Designing a nanobody against an archaeal ferredoxin domain

How does a binder grip a surface made largely of small or nonpolar side chains and backbone, with charges scattered among them? That is the problem posed by this site on an archaeal 4Fe-4S ferredoxin iron-sulfur binding domain-containing protein. All structures and binding effects here are computed, and none is measured.

Target: MMPRPVVIEDLCKGCGLCIGICPVNAMHKAGKYDKPLLTITGQKFNNQGYPVVEVVEPADRCTGCLLCEHICPDLAIYVKK

Starting nanobody: EVQLVESGGGLVQAGGSLRLSCAASGFTSDDGFTTWYRQAPGKEREWVAAIVRDVNTWYADSVKGRFTISRDNSKNTVYLQMNSLKPEDTAVYYCNVKVAIRRGSSEEYWGQGTQVTVSS

Folding the sequences together gives this model.
């Protein structure tokens, strides 16, 4: 099973730290991918009113590195293997 | 304290090889995402190669097939092996590491840069 990030939306406070550390996002910025892996669209909000991080398909671009899981202060993202 | 120390630059003839090293201290570089950048005089800095863990690598099209990024965790060091060097590879090469130092906190570290000069 390929690794993929999973967001627990009601825990996410939209801080963007996972977006900033994700290697796939960095490589998207560098032109290696057409789309990021993790983003905030500003169109989806949780029950507390925070904009939430969304996983952009195809999610199998995830390297399984766990950096997003380790950095999240709200325990709102993990990597499913 | 945290340091990134680059080494291995120098003057080489076109077609030659160099190996750059990015040695980390004060943190485990495998807990981060390492990127080599380069900047030639009068040009914007551009990424060259990147690695996460030991196996996930990326290369700029201009260096693919000629450069290889790798990690030696026993030395906490990332390498950039540069083969078939061309004059357009002349630049200062920088090592960058982004690391999650704890929950809610990340750091970005840069090395000092090492000069690579490829003569025709």
């Amino acid at each position: 099973m390929m690794p993929r990030p999973v967001v627990i939306e009601d825990l996410c406070k939209g801080c963007g730290l996972c977006i900033g550390i994700c290697p796939v996002n960095a490589m998207h910025k560098a032109g290696k991918y057409d789309k990021p892996l993790l983003t905030i669209t500003g169109q989806k909000f949780n029950n507390q009113g925070y904009p939430v991080v969304e996983v952009v398909e195809p999610a199998d671009r995830c390297t399984g590195c766990l950096l997003c899981e380790h950095i999240c202060p709200d325990l709102a993202i993990y990597v499913k293997k | 304290e945290v340091q990134l120390v680059e080494s291995g630059g120098g003057l080489v003839q076109a077609g030659g090889s160099l190996r750059l090293s990015c040695a980390a201290s004060g943190f485990t570089s495998d807990d981060g995402f390492t990127t080599w950048y380069r900047q030639a005089p009068g040009k914007e800095r551009e990424w060259v190669a990147a690695i996460v863990r030991d196996v996930n690598t990326w290369y700029a099209d201009s260096v693919k097939g000629r450069f290889t990024i790798s990690r030696d965790n026993s030395k906490n060091t990332v390498y950039l092996q540069m083969n078939s060097l061309k004059p357009e590879d002349t630049a200062v090469y920088y090592c960058n590491v982004k690391v999650a130092i704890r929950r809610g906190s990340s750091e970005e570290y840069w090395g000092q840069g090492t000069q690579v000069t490829v003569s025709s």

Numbering runs sequentially along each chain, without an antibody scheme. Each step alters the nanobody and is compared with the working design, the best so far.

Step 1. In CDR1, Gly32 grazes target Leu67, and Phe33 rests on target Pro23 and Ala26. Which way does predicted affinity move with Gly32→Leu and Phe33→Leu? Prediction: sharply downward. Leu32 finds no steady partner, and Leu33 keeps only Pro23. Binder Asp31 gains contacts, but CDR2 loses several. Either replacement could be responsible.

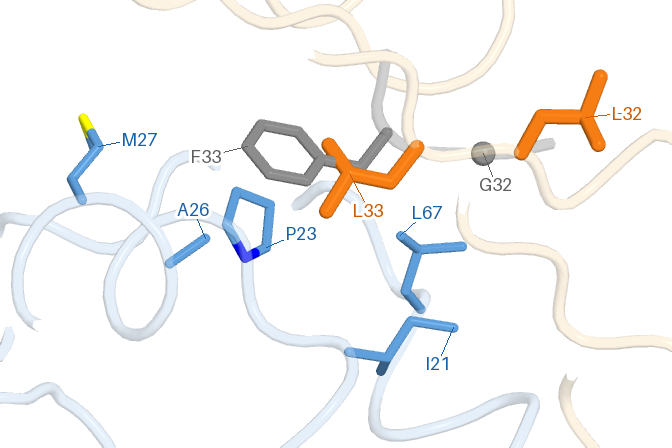
Gly32→Leu and Phe33→Leu near target Pro23, Ala26 and Leu67, with old side chains gray, new ones orange and target residues blue. Only one of the repeated predictions is pictured each time, with dashes for its possible hydrogen bonds; the text counts only contacts that most of the models share.

Step 2. Gly32 brushes target Leu67, while Ala100 in CDR3 touches target Ile71. Suppose someone swaps in Gly32→Pro and Ala100→Pro: is that an upgrade? Prediction: no, a large downgrade. No reliable binding pose emerges. Proline restricts the backbone and could distort either loop.

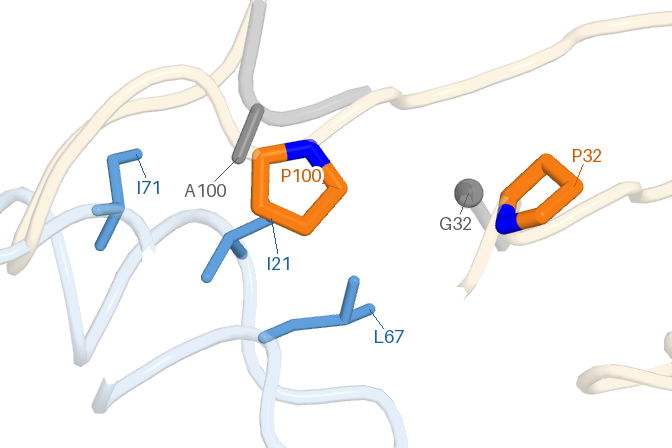
Gly32→Pro and Ala100→Pro overlaid on the earlier pose, near target Ile21, Leu67 and Ile71.

Step 3. Arg53 in CDR2 lies against target Cys65 and hydrogen-bonds to its backbone. Is complex formation favored or disfavored by Arg53→Gly? Prediction: strongly disfavored. The model cannot place the nanobody with confidence. Glycine removes the side chain and may loosen the loop, suggesting that arginine anchors it.

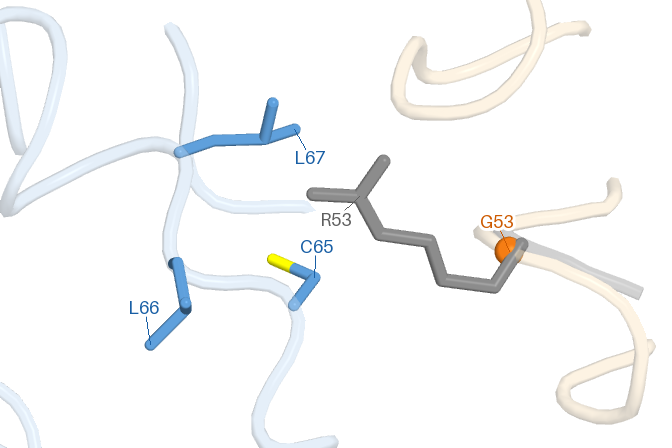
Arg53→Gly overlaid on the earlier pose, near target Cys65, Leu66 and Leu67.

Step 4. Phe33 covers target Pro23 and Ala26. True or false: Phe33→Pro changes modelled binding very little. Prediction: false; it deteriorates greatly. The pose becomes uncertain. Proline probably cannot cover this nonpolar patch as the aromatic ring does, and it may strain CDR1.

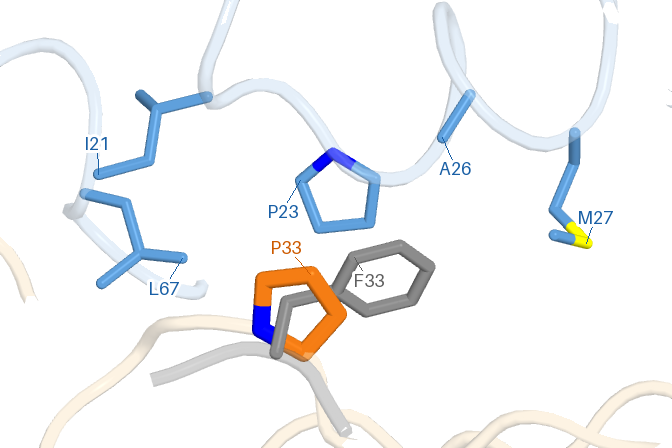
Phe33→Pro overlaid on the earlier pose, near target Pro23, Ala26 and Met27.

Step 5. Trp58 in CDR2 sits on target Pro23, Met27 and Thr63 and hydrogen-bonds to target Tyr33. Is the Trp58→Phe variant a stronger binder? Prediction: no, about equivalent, so tryptophan stays. Phe58 keeps Met27 and Thr63 but loses Pro23 and the hydrogen bond. Elsewhere, some contacts fade while CDR3 gains others. A smaller aromatic ring apparently suffices.

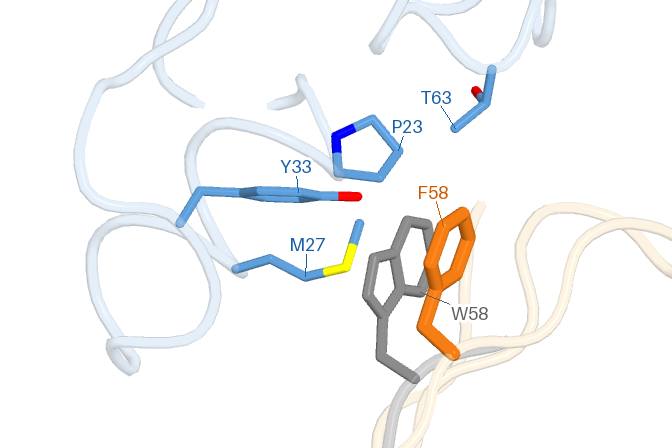
Trp58→Phe beside target Pro23, Met27, Tyr33 and Thr63.

Step 6. In CDR2, Val52 nestles against target Pro23, Thr63 and Cys65, and Arg53 bonds to the Cys65 backbone. Where does computed affinity go with Val52→Leu and Arg53→Gln? Prediction: far downward. No convincing complex forms. Leucine may crowd the site, or glutamine may lack arginine's reach and charge.

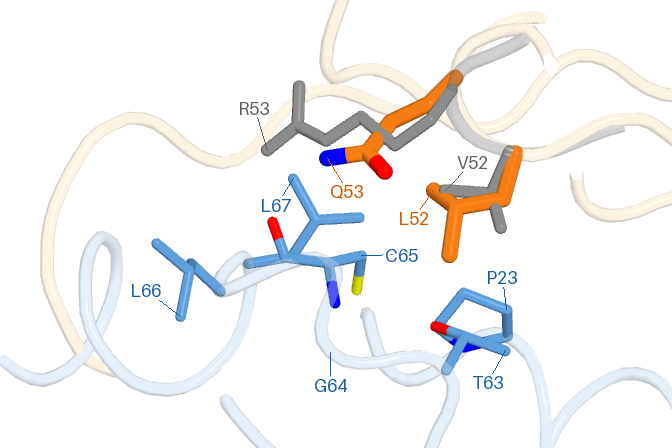
Val52→Leu and Arg53→Gln overlaid on the earlier pose, near target Pro23, Thr63 and Cys65.

Step 7. Arg103 in CDR3 leans on target Leu75. Would swapping in Arg103→Lys be an upgrade? Prediction: no, more of a wash, and arginine stays. Lys103 keeps Leu75 and hydrogen-bonds to the backbone of target Glu69 and His70. Both side chains are long and positive, which may make them interchangeable here.

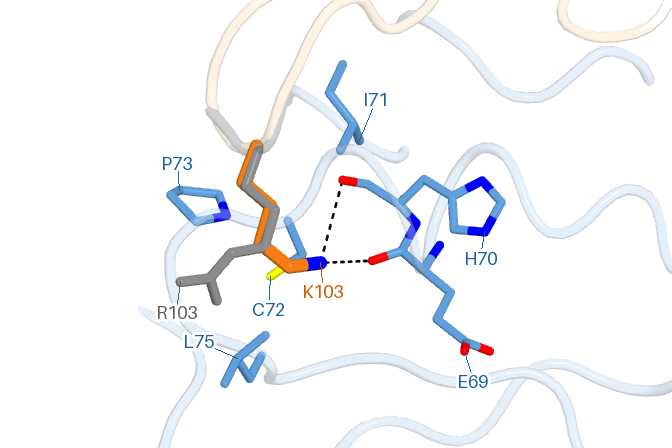
Arg103→Lys beside target Glu69, His70 and Leu75.

Step 8. Trp58 spans target Pro23, Met27 and Thr63 and bonds to target Tyr33. Does Trp58→Met favor or disfavor the complex? Prediction: it disfavors it. Met58 touches only target Met27 and Lys32. Binder Asp61 loses its salt bridge to Lys32, but that also happens with phenylalanine, so the missing flat ring is the likelier cause.

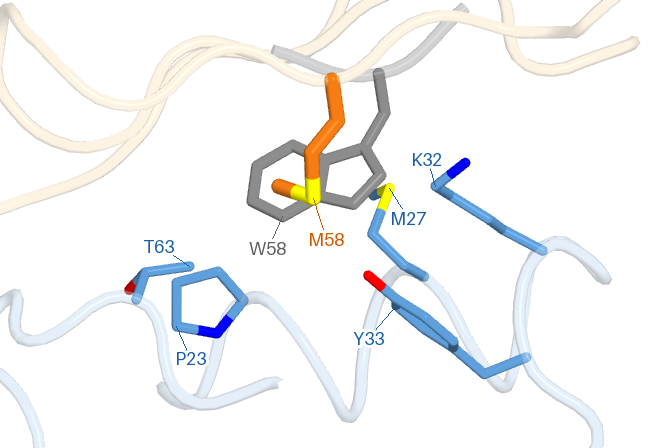
Trp58→Met beside target Pro23, Met27, Lys32, Tyr33 and Thr63.

Step 9. Phe33 meets target Pro23 and Ala26, and Val52 meets target Pro23, Thr63 and Cys65. True or false: Phe33→Pro with Val52→Ile leaves modelled binding much the same. Prediction: false; it falls steeply. No trustworthy pose appears. Pro33 alone does the same, so this says little about isoleucine.

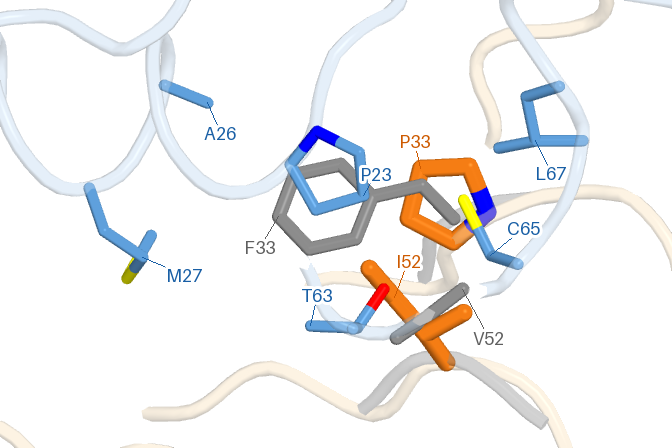
Phe33→Pro and Val52→Ile overlaid on the earlier pose, near target Pro23, Ala26, Thr63 and Cys65.

Step 10. Val52 contacts target Pro23, Thr63 and Cys65, while Gly104 in CDR3 shares a backbone-to-backbone hydrogen bond with target Ile71. Do Val52→Thr and Gly104→Phe make a stronger binder? Prediction: no, a much weaker one. The placement is unresolved. Threonine's hydroxyl may suit the nonpolar contact poorly, or the new ring may push the backbones apart.

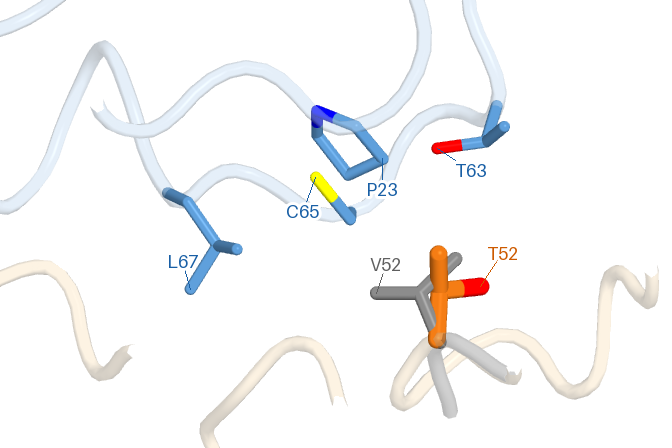
Val52→Thr overlaid on the earlier pose, near target Pro23, Thr63 and Cys65.

Step 11. Ala100 reaches only target Ile71. Which way does predicted affinity move with Ala100→Val? Prediction: upward, and this variant becomes the working design. Val100 contacts target Ile21, Leu67, His70 and Ile71, and binder Asp31 gains a hydrogen bond to His70. The branched side chain probably fills nonpolar space that alanine leaves empty.

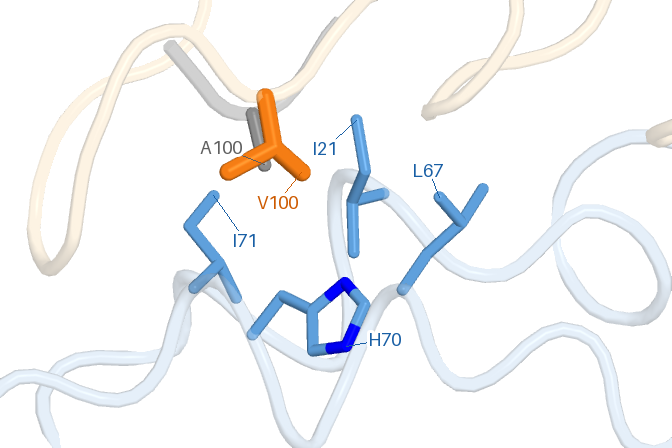
Ala100→Val among target Ile21, Leu67, His70 and Ile71.

Step 12. Tyr59 in CDR2 hydrogen-bonds through its backbone to target Lys32. Suppose it is replaced, Tyr59→Arg: is that an upgrade? Prediction: no, roughly a tie, so tyrosine stays. Arg59 only skims Lys32, suggesting that the bond contributes little.

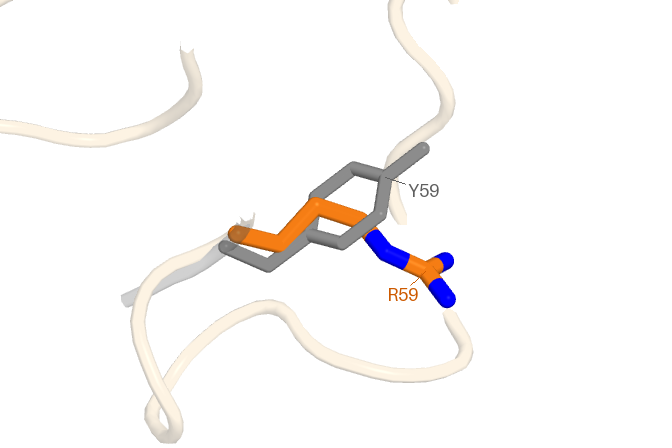
Tyr59→Arg, with no target residue close enough to draw.

Step 13. Trp58 now lies across target Pro23, Met27, Tyr33 and Thr63, still bonded to Tyr33. Is complex formation favored or disfavored by Trp58→Ser? Prediction: heavily disfavored. Ser58 holds no lasting contact, the nanobody shifts, and binder Asp61 loses its salt bridge. Alongside phenylalanine and methionine, this suggests that the patch needs a broad aromatic face.

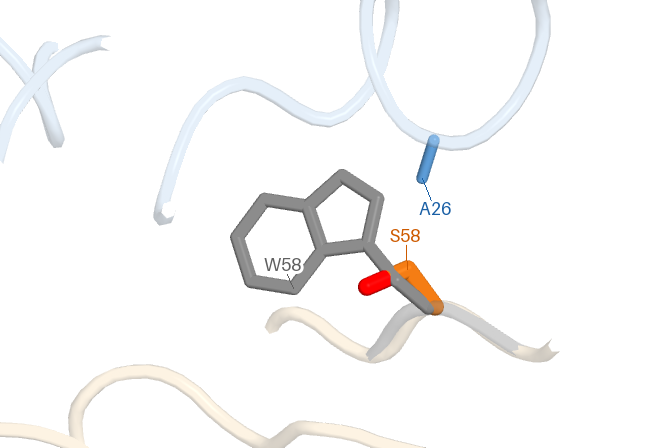
Trp58→Ser near target Ala26, with the earlier binder overlaid on the new pose.

Step 14. Gly32 just reaches target Leu67, and Ser105 in CDR3 just reaches target Ile71. True or false: Gly32→Glu with Ser105→Gly has little effect on computed binding. Prediction: false; it worsens greatly. Both contacts remain faint, binder Val52 loses target Thr63, and binder Lys98 gains target Ile21. These small shifts do not explain the drop.

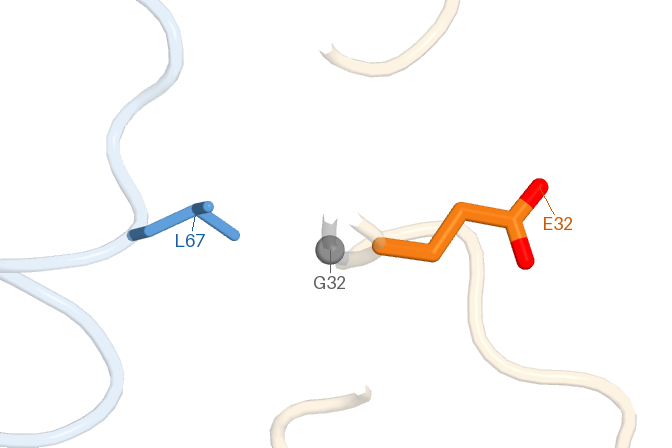
Gly32→Glu beside target Leu67.

Step 15. In CDR3, Arg102 grazes target His70. Arg103 now bonds to the backbone of target Glu69 and Cys72 and rests on Cys72, Pro73 and Leu75. Do Arg102→Trp and Arg103→Gly give a stronger binder? Prediction: no, a far weaker one. Neither new residue holds the target steadily. Losing Arg103 is the likelier cause, though it is not tested alone.

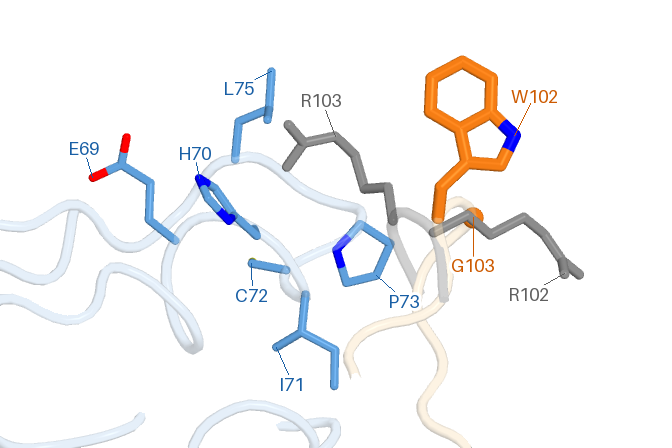
Arg102→Trp and Arg103→Gly near target Glu69, His70, Cys72, Pro73 and Leu75.

Step 16. Asn56 in CDR2 touches target Thr63, and Ser106 in CDR3 skims target Ile21 and Ile71. Where does predicted affinity go with Asn56→Pro and Ser106→Leu? Prediction: upward, and both join the working design. Pro56 has no steady contact, while Leu106 settles against target Gly20, Ile21 and Ile71. Binder Arg53 gains a bond to target His70 and Trp58 reaches further, though some CDR2 packing is lost. Leucine plausibly extends the nonpolar contact, but neither replacement can be credited alone.

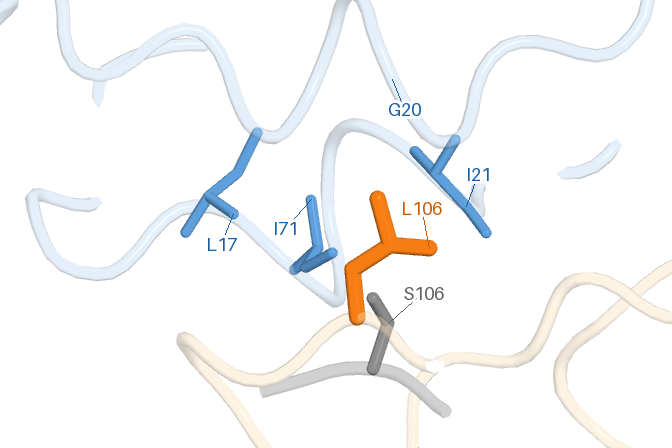
Ser106→Leu beside target Leu17, Gly20, Ile21 and Ile71.

The best design overall carries Asn56→Pro, Ala100→Val and Ser106→Leu. It is predicted to bind far better than the start, with a confidently modelled interface.

Final nanobody: EVQLVESGGGLVQAGGSLRLSCAASGFTSDDGFTTWYRQAPGKEREWVAAIVRDVPTWYADSVKGRFTISRDNSKNTVYLQMNSLKPEDTAVYYCNVKVVIRRGSLEEYWGQGTQVTVSS

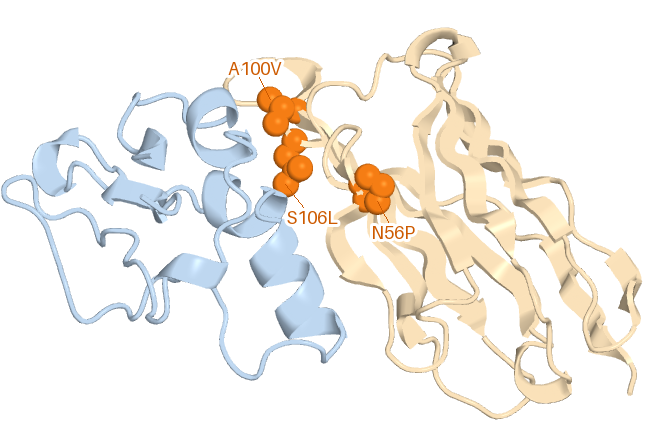
The final complex, with the target pale blue, the binder pale orange and the changed side chains as orange spheres.

What does this target want? The predictions favor nonpolar cover over two patches. Around target Pro23, Ala26 and Met27, they favor binder Phe33 and an aromatic ring at position 58, with Val52 and framework Trp47 alongside. At target Ile21 and Ile71, they favor binder Val100 and probably Leu106, which arrives together with Pro56.

They also favor long, positive side chains that reach the target's backbone: binder Arg53 at Cys65, and arginine or lysine at binder position 103 near Glu69 and His70. Binder Gly104 supplies a direct backbone bond to target Ile71.

The predictions argue against proline at binder position 33, glycine at 53, and methionine or serine at 58. Replacements of binder Gly32, Val52 and Gly104 fare badly too, but only in pairs, so the case for keeping those residues is less certain.